Nanobody variants against a bacterial DUF4258 domain-containing protein

The target is a DUF4258 domain-containing protein from bacteria.

Target sequence: MREVPNQIISLVKDHQVLFSAKARHQLDTGIFDSDDLIHSVLYGQVVKKERDEERAFHYKYTIIGPARSGITIYSCGKIVNLLEKAYFIITFHETR

Starting nanobody, numbered sequentially rather than by an antibody scheme: EVQLVESGGGLVQAGGSLRLSCVASGIDISTQQVAWYRQPPGNERDWVATIWETVPFYADSVKGRFTVSRDNAKNTLYLQMNSLEPEDTATYYCWDSKGKIWGQGTLVTVSS

Structure prediction before any mutation:
């Protein structure tokens, strides 16, 4: 386990966060909101870092961290650079 | 029957320490997230700490002062509380993610 990279922390603190269509749907229908996901990244730990097969020299991060309620969330995300840099959350779910 | 039983609460002066225990029966807590919450008098229940596998997480208000751990052989969750402050006064509950159940709680009173 290791700390979340400072670049990701900065993006998330600045609310430069994007969500996949699946993640956005889960936020709209589930028990966690976007602030819970942000909290889970800010106070989480990286449990897996893997190469992004779609983009050379980029990584996907699997993070386990607490929602504001203390329930832990598993999320997968990556840094993207569209109009500006953002942290893109691909998928998430409550941990076991 | 699944049961969580908290113990170790009591009266302590500010700056002191206490160790809380939560003994689980009827469920194996070693493979899922388990957590401590607290309910101050007249207030809502607040999250304190969670342990997922071997990784602890803490609320900002207790980080650096409290340590969550578990002993899988004893099926027991612990909360070591150091540098206690009057604001830590509350009934402390353990919670198990698999059973979605709470213990009965143990009262901690921190006097100034």
């Amino acid at each position: 386990m290791r700390e979340v990279p400072n670049q990701i922390i900065s993006l998330v603190k600045d609310h430069q966060v994007l969500f996949s269509a699946k993640a956005r749907h889960q936020l709209d229908t589930g028990i966690f909101d976007s602030d819970d996901l942000i909290h889970s990244v800010l106070y989480g730990q990286v449990v897996k870092k893997e190469r992004d097969e779609e983009r050379a020299f980029h990584y996907k991060y699997t993070i386990i961290g607490p929602a504001r309620s203390g329930i832990t969330i598993y999320s997968c995300g990556k840094i993207v650079n569209l109009l500006e840099k953002a942290y893109f959350i691909i998928t998430f779910h409550e941990t076991r | 029957e699944v049961q969580l039983v908290e113990s170790g609460g009591g009266l302590v002066q500010a700056g002191g320490s206490l160790r809380l225990s939560c003994v689980a029966s009827g469920i194996d807590i070693s493979t899922q997230q388990v957590a401590w919450y607290r309910q101050p008098p007249g207030n809502e229940r607040d999250w304190v700490a969670t342990i997922w596998e071997t990784v602890p997480f803490y609320a900002d208000s207790v980080k650096g002062r409290f340590t969550v751990s578990r002993d899988n052989a004893k099926n027991t969750l612990y909360l070591q509380m150091n540098s206690l402050e009057p604001e830590d006064t509350a009934t402390y509950y353990c919670w198990d993610s698999k059973g979605k159940i709470w213990g009965q709680g143990t009262l901690v009173t921190v006097s100034s």

All structures and outcomes here are computed predictions, and none comes from an experiment.

Problem: The first variant carries p.Gln33Glu in the binder's CDR1. How does it compare with the starting design, the initial baseline?

Solution: It is predicted to impair binding severely. Gln33 rests against target Thr72, hydrogen-bonds to the side chains and backbones of target Thr72 and Thr95, and shares a backbone hydrogen bond with target Arg96. The variant has no reliable pose. Glutamate has a similar shape but adds a charge and lacks the amide's hydrogen-bond donor, which probably breaks this network.

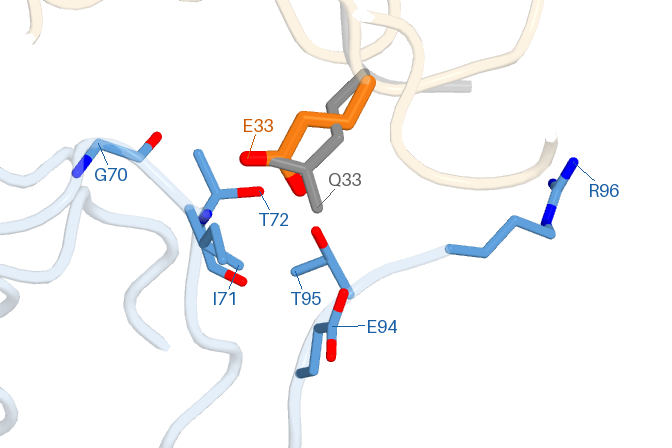
The change p.Gln33Glu is overlaid on the baseline pose, with the old side chain gray, the new one orange, and target residues including Thr72, Thr95 and Arg96 blue. These views use one predicted model apiece and draw its polar contacts as dashes; the text counts only contacts that most of the models share.

Problem: What does adding a hydroxyl to a CDR2 ring, through p.Phe57Tyr, do?

Solution: The variant scores far below the baseline. Phe57 lies against target Gly44 and the strand residues Ile64, Gly65, Pro66 and Thr72. With tyrosine, the binder cannot be placed confidently. This largely nonpolar patch may offer neither room nor a partner for a hydroxyl.

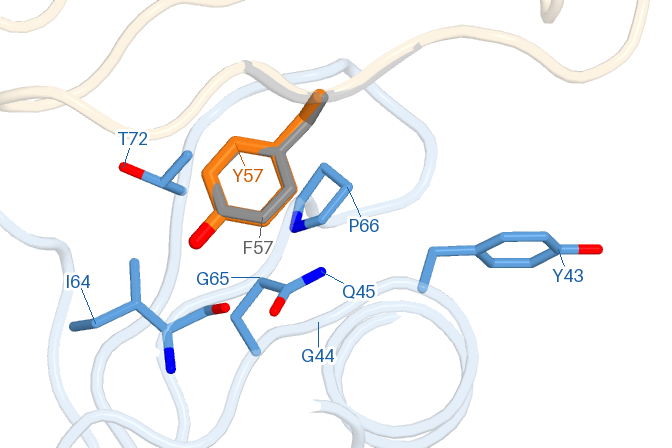
The change p.Phe57Tyr is overlaid on the baseline pose beside target Ile64, Gly65 and Pro66.

Problem: How does p.Val55His, also in CDR2, fare?

Solution: It comes out behind in the prediction. Val55 touches target Met1 and Gln45, and no dependable complex emerges with histidine. A polar ring may suit these flexible side chains less well than an aliphatic group does.

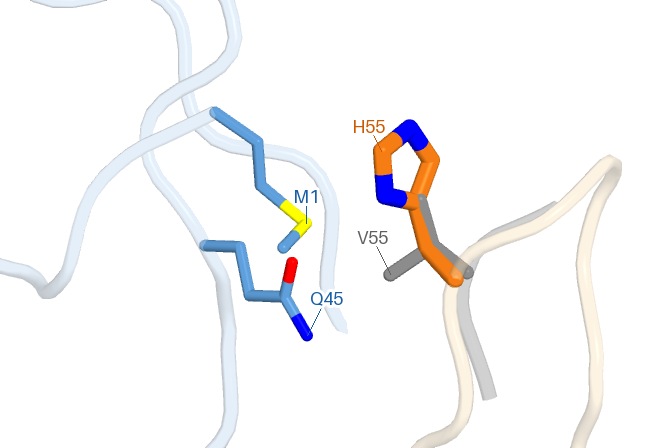
The change p.Val55His is shown with target Met1 and Gln45.

Problem: In CDR3, p.Ser97Ala removes a hydroxyl. What follows?

Solution: The calculation disfavors it. Ser97 only grazes target Arg96. Ala97 meets target Ile71, while binder Trp47 and Phe57 gain contact with target His39 and Gln45, respectively. However, binder Lys100 loses its salt bridge to target Glu94, and that loss may outweigh the added packing.

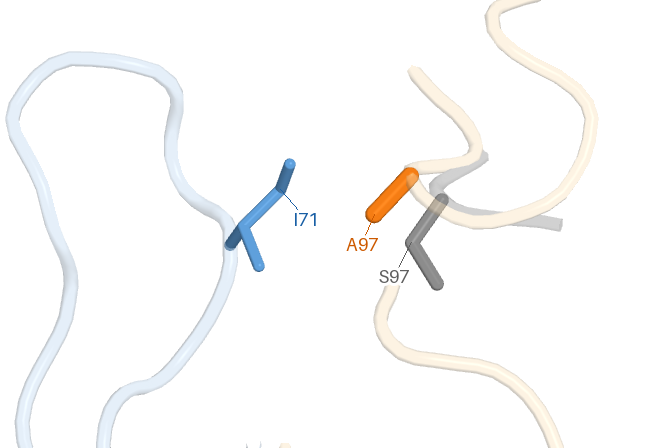
The change p.Ser97Ala appears beside target Ile71, with the old binder overlaid on the new pose.

Problem: What happens when p.Ser97Asp puts an acid at the same position?

Solution: Predicted binding is greatly impaired. Serine's faint contact with target Arg96 gives way to a model with no trustworthy pose. Target Glu94 is nearby, so repulsion between the two carboxylates is a plausible cause.

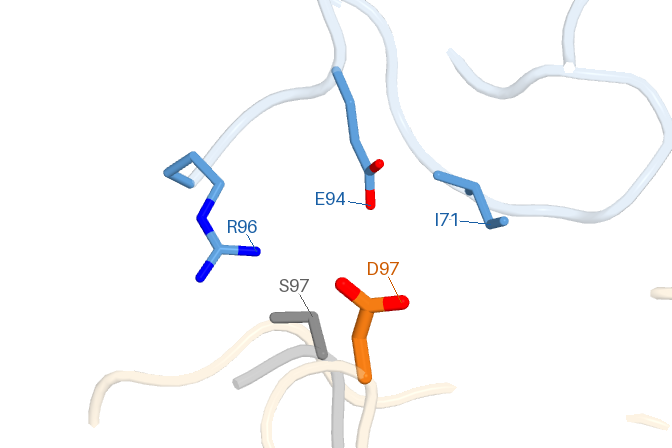
The change p.Ser97Asp is shown with target Ile71, Glu94 and Arg96.

Problem: How does an aromatic side chain in CDR1, p.Gln33Tyr, compare with the baseline?

Solution: It falls far behind in the prediction. Glutamine's hydrogen bonds to target Thr72 and Thr95 have no clear replacement, as the variant's placement is uncertain. Tyrosine can donate a hydrogen bond, but its long, rigid ring probably cannot reproduce the amide's geometry.

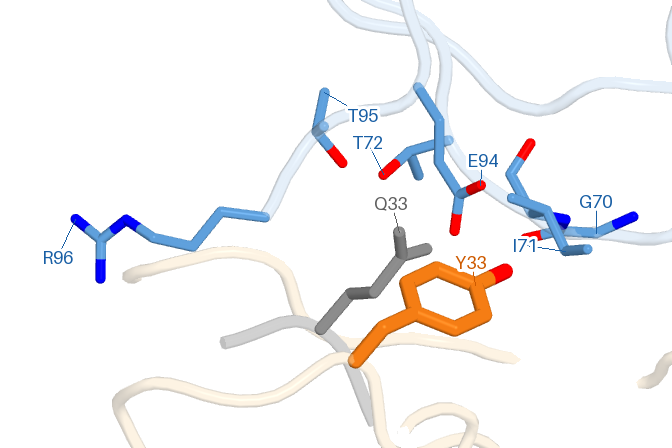
The change p.Gln33Tyr is overlaid on the baseline pose near target Thr72 and Thr95.

Problem: What is the effect of a positive charge in CDR3, introduced by p.Ser97Lys?

Solution: It is predicted to improve binding, and this variant becomes the baseline. Where serine merely brushes target Arg96, Lys97 lies against target Glu94, forms a salt bridge with it and hydrogen-bonds to the backbone of target Thr95. Binder Lys100 gives up its own bridge to that glutamate, and binder Gln33 its bond to that backbone. Lysine's long reach and charged tip appear to serve both partners well from position 97.

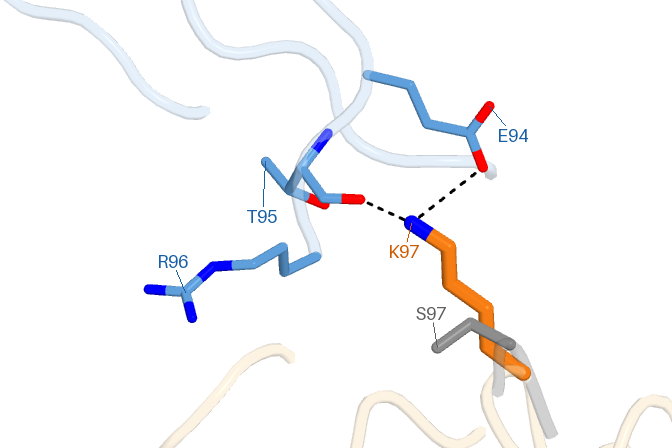
The change p.Ser97Lys is shown with target Glu94, Thr95 and Arg96.

Problem: With Lys97 carried forward in the binder, how does p.Phe57Ser perform?

Solution: The calculation strongly disfavors it. Phenylalanine covers the target patch around Ile64, Gly65 and Pro66, whereas the serine variant finds no convincing pose. A small polar side chain would probably leave that surface uncovered.

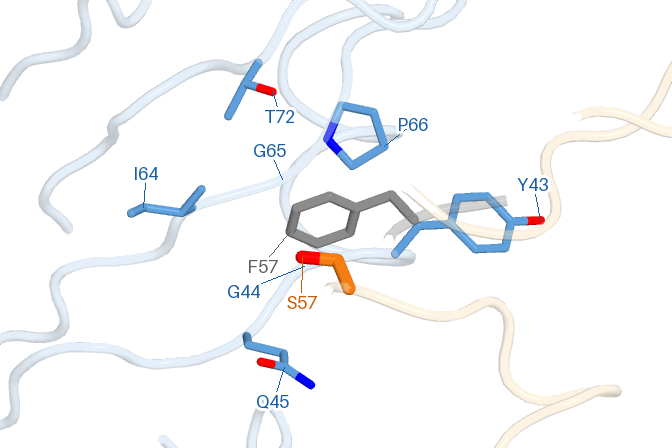
The change p.Phe57Ser is shown with target Ile64, Gly65 and Pro66.

Problem: Does removing a methyl group in CDR2, through p.Thr50Ser, matter?

Solution: Yes, the variant scores below the baseline. Both threonine and serine hydrogen-bond to the backbone of target Gly70. Binder Gln33, however, gains a bond to that backbone and loses its bond to target Thr95. The methyl group may help keep the neighboring polar network in position.

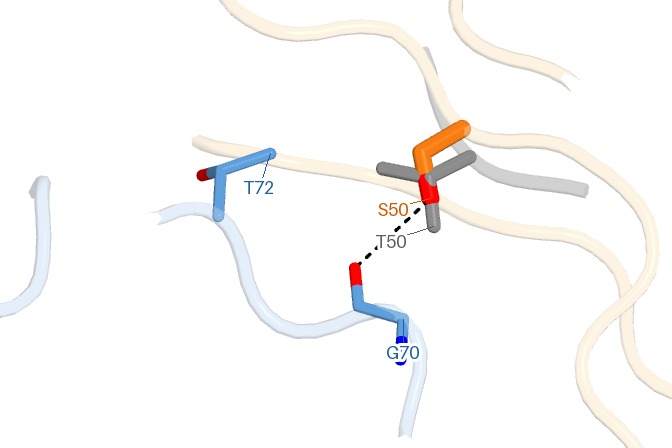
The change p.Thr50Ser is shown with target Gly70 and Thr72.

Problem: What does an amide in CDR2, p.Phe57Asn, do?

Solution: A large loss of binding is predicted. The ring's contacts around target Ile64 and Pro66 give way to an unreliable model. Asparagine has a flat end group but is probably too short and polar for this patch.

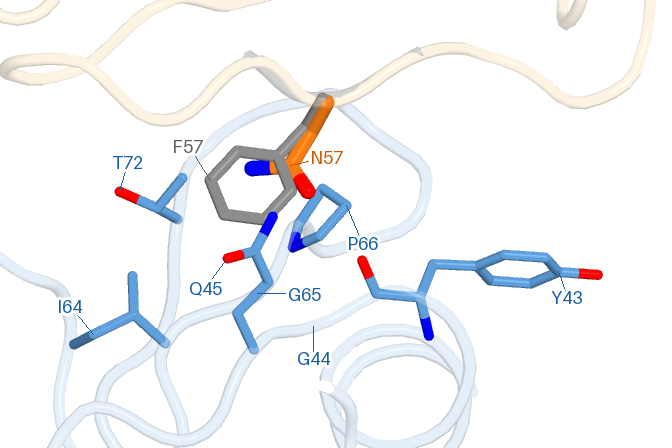
The change p.Phe57Asn is overlaid on the baseline pose near target Ile64, Pro66 and Thr72.

Problem: How does the binder respond to p.Gln33Trp?

Solution: It scores far below the baseline. Gln33 now contacts target Thr72, bonds to its side chain and backbone, and also bonds to target Thr95. Tryptophan yields no credible pose, suggesting that its bulky indole fits poorly between these threonines.

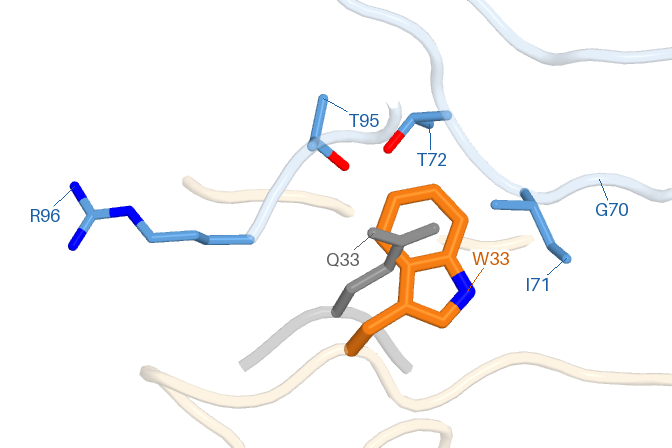
The change p.Gln33Trp is overlaid on the baseline pose beside target Thr72 and Thr95.

Problem: What comes of exchanging charge for aromatic surface with p.Lys97Trp?

Solution: The variant is heavily disfavored by the calculation. Lys97 pairs with target Glu94 and bonds to the backbone of target Thr95, while the tryptophan variant cannot be positioned reliably. A neutral indole cannot form the salt bridge, and its bulk may add to the cost.

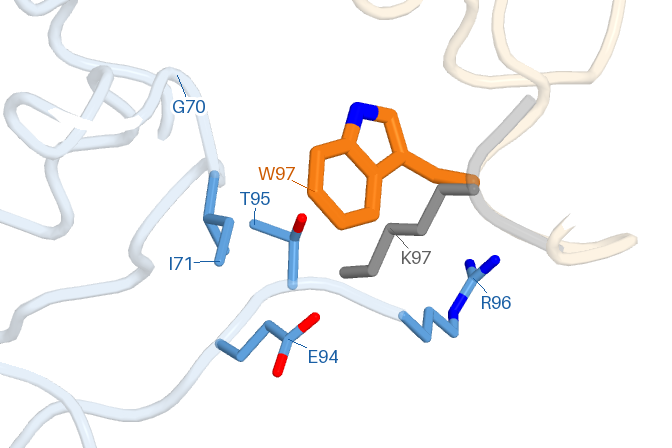
The change p.Lys97Trp is shown with target Glu94, Thr95 and Arg96.

Problem: How does p.Phe57Tyr fare now that the binder contains Lys97?

Solution: It again comes out far behind in the prediction. No dependable pose replaces phenylalanine's fit against target Ile64, Gly65 and Pro66. The same result in both backgrounds suggests a local problem with the hydroxyl.

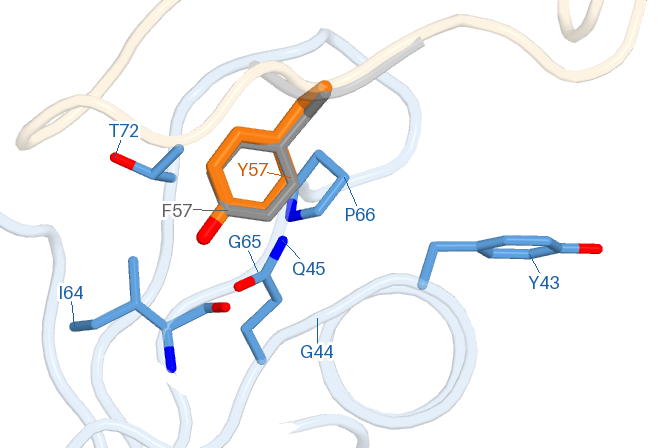
The change p.Phe57Tyr is overlaid on the baseline pose near target Gly44, Ile64 and Pro66.

Problem: What about a flexible nonpolar side chain there, p.Phe57Met?

Solution: It is predicted to impair binding sharply. Met57 keeps the contacts with target Ile64, Gly65, Pro66 and Thr72 but misses Gly44. Binder Gln33 and Thr50 also lose their bonds to the backbones of target Thr72 and Gly70, respectively. Nonpolar character alone seems insufficient, and the flat ring may help seat the surrounding interface.

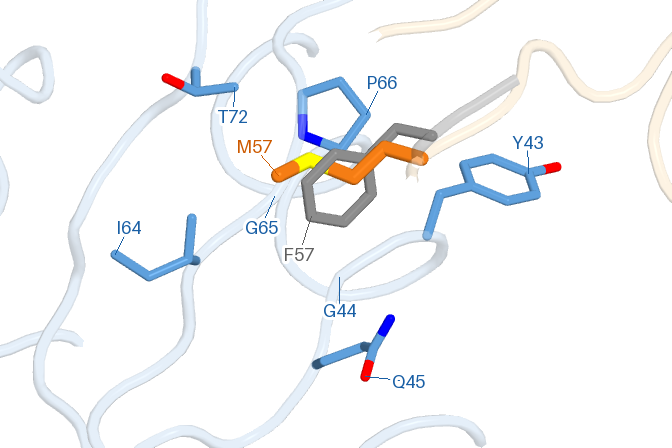
The change p.Phe57Met is shown with target Gly44, Ile64, Pro66 and Thr72.

Problem: The change p.Val55Leu lengthens a CDR2 side chain by one carbon. What is the result?

Solution: The variant comes out ahead in the prediction and becomes the baseline. Like valine, Leu55 touches target Met1 and Gln45. Binder Pro56 gains a backbone hydrogen bond to target Gln45, which binder Phe57 now also contacts. Binder Trp95 reaches target Ile71, although binder Trp52 leaves target Met1. The longer aliphatic side chain may let the loop settle more snugly against the target.

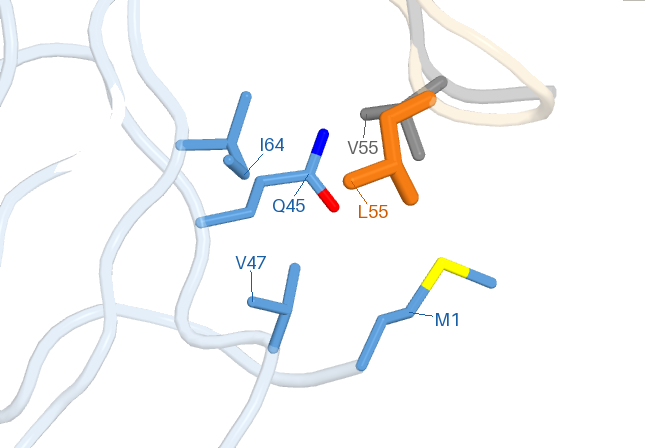
The change p.Val55Leu is shown with target Met1, Gln45, Val47 and Ile64.

Problem: Starting from the binder with Leu55 and Lys97, what does p.Leu55Glu do?

Solution: It scores far below the baseline. Leucine rests against target Met1 and Gln45, but glutamate leaves the pose uncertain. With target Val47 and Ile64 also nearby, a carboxylate would probably shed water without finding an opposite charge to compensate.

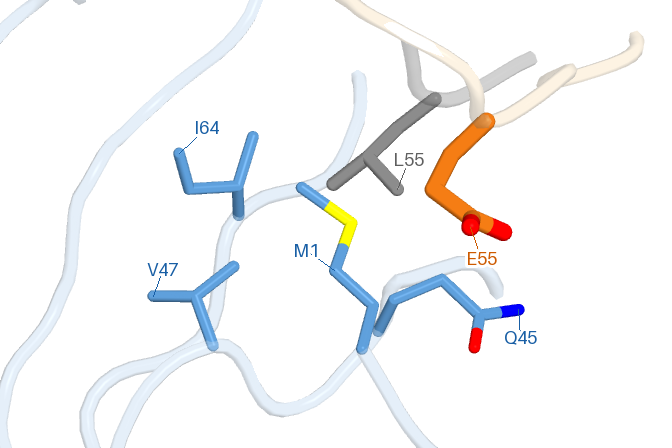
The change p.Leu55Glu is shown with target Met1, Gln45, Val47 and Ile64.

Problem: How does a branched aliphatic side chain, p.Phe57Ile, compare?

Solution: The calculation disfavors it by a wide margin. Phe57 now spans target Gly44, Gln45, Ile64, Gly65, Pro66 and Thr72, and isoleucine gives no convincing complex. Its shorter, branched shape probably cannot lie flat across this surface.

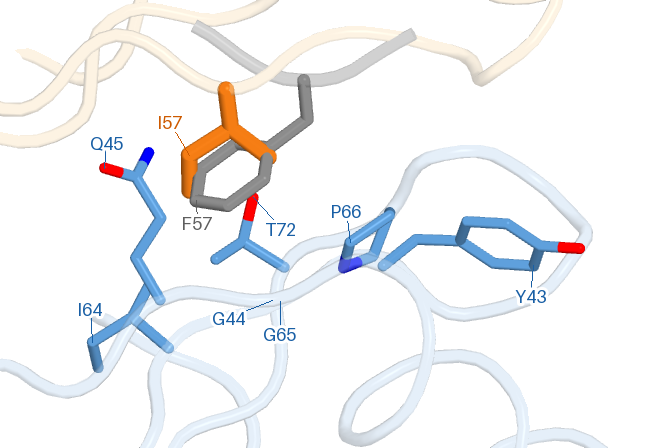
The change p.Phe57Ile is shown with target Gln45, Ile64 and Pro66.

Problem: What does a larger aromatic ring system, p.Phe57Trp, bring?

Solution: Predicted binding is strongly impaired. Trp57 retains target Ile64, Gly65, Pro66 and Thr72 as partners but loses Gly44 and Gln45, and binder Trp95 parts from target Ile71. The indole may be too large to sit as the phenyl ring does.

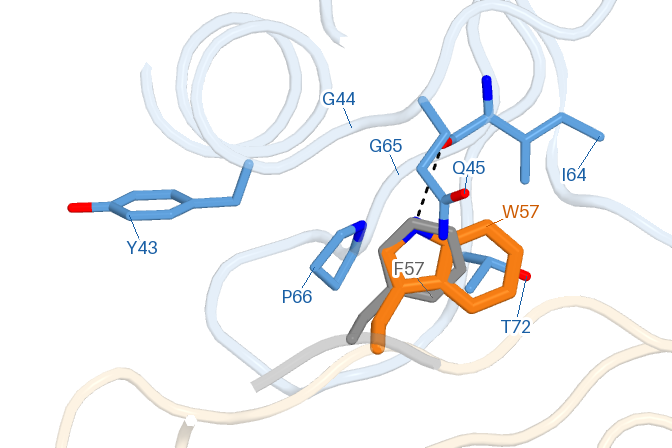
The change p.Phe57Trp is shown with target Gly44, Gln45, Ile64 and Pro66.

The best design overall combines p.Ser97Lys and p.Val55Leu. It comes out far ahead of the start in the prediction, and its interface is modelled with confidence.

Final sequence: EVQLVESGGGLVQAGGSLRLSCVASGIDISTQQVAWYRQPPGNERDWVATIWETLPFYADSVKGRFTVSRDNAKNTLYLQMNSLEPEDTATYYCWDKKGKIWGQGTLVTVSS

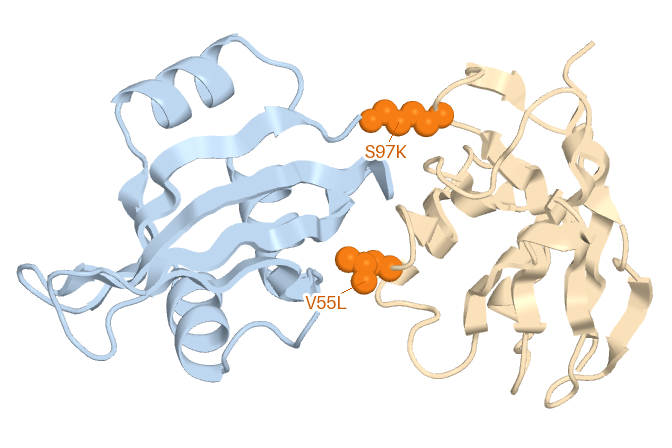
The final complex shows the target in pale blue and the binder in pale orange, with binder Leu55 and Lys97 as orange spheres.

For this target, the predictions favor a closely fitted nonpolar CDR2 beside a precise polar network. Binder position 57 calls for phenylalanine over target Ile64, Gly65 and Pro66, since the smaller, larger, polar and aliphatic replacements tried all fall far behind. Position 33 favors glutamine, bonded to target Thr72 and Thr95, over an acid or a large aromatic. At position 55, leucine is preferred to valine beside target Met1 and Gln45, while histidine and especially glutamate are disfavored. Position 97 favors lysine paired with target Glu94, and the calculations argue against alanine and, more strongly, aspartate or tryptophan.

Threonine is preferred to serine at binder position 50, facing target Gly70. Binder Tyr37, Trp47, Trp52, Pro56, Asp60 and Trp95 complete the modelled interface, although no variant tests their side chains. Overall, the predictions favor keeping the phenyl ring and the glutamine amide, offering a positive charge to target Glu94, and avoiding acids at binder positions 33, 55 and 97.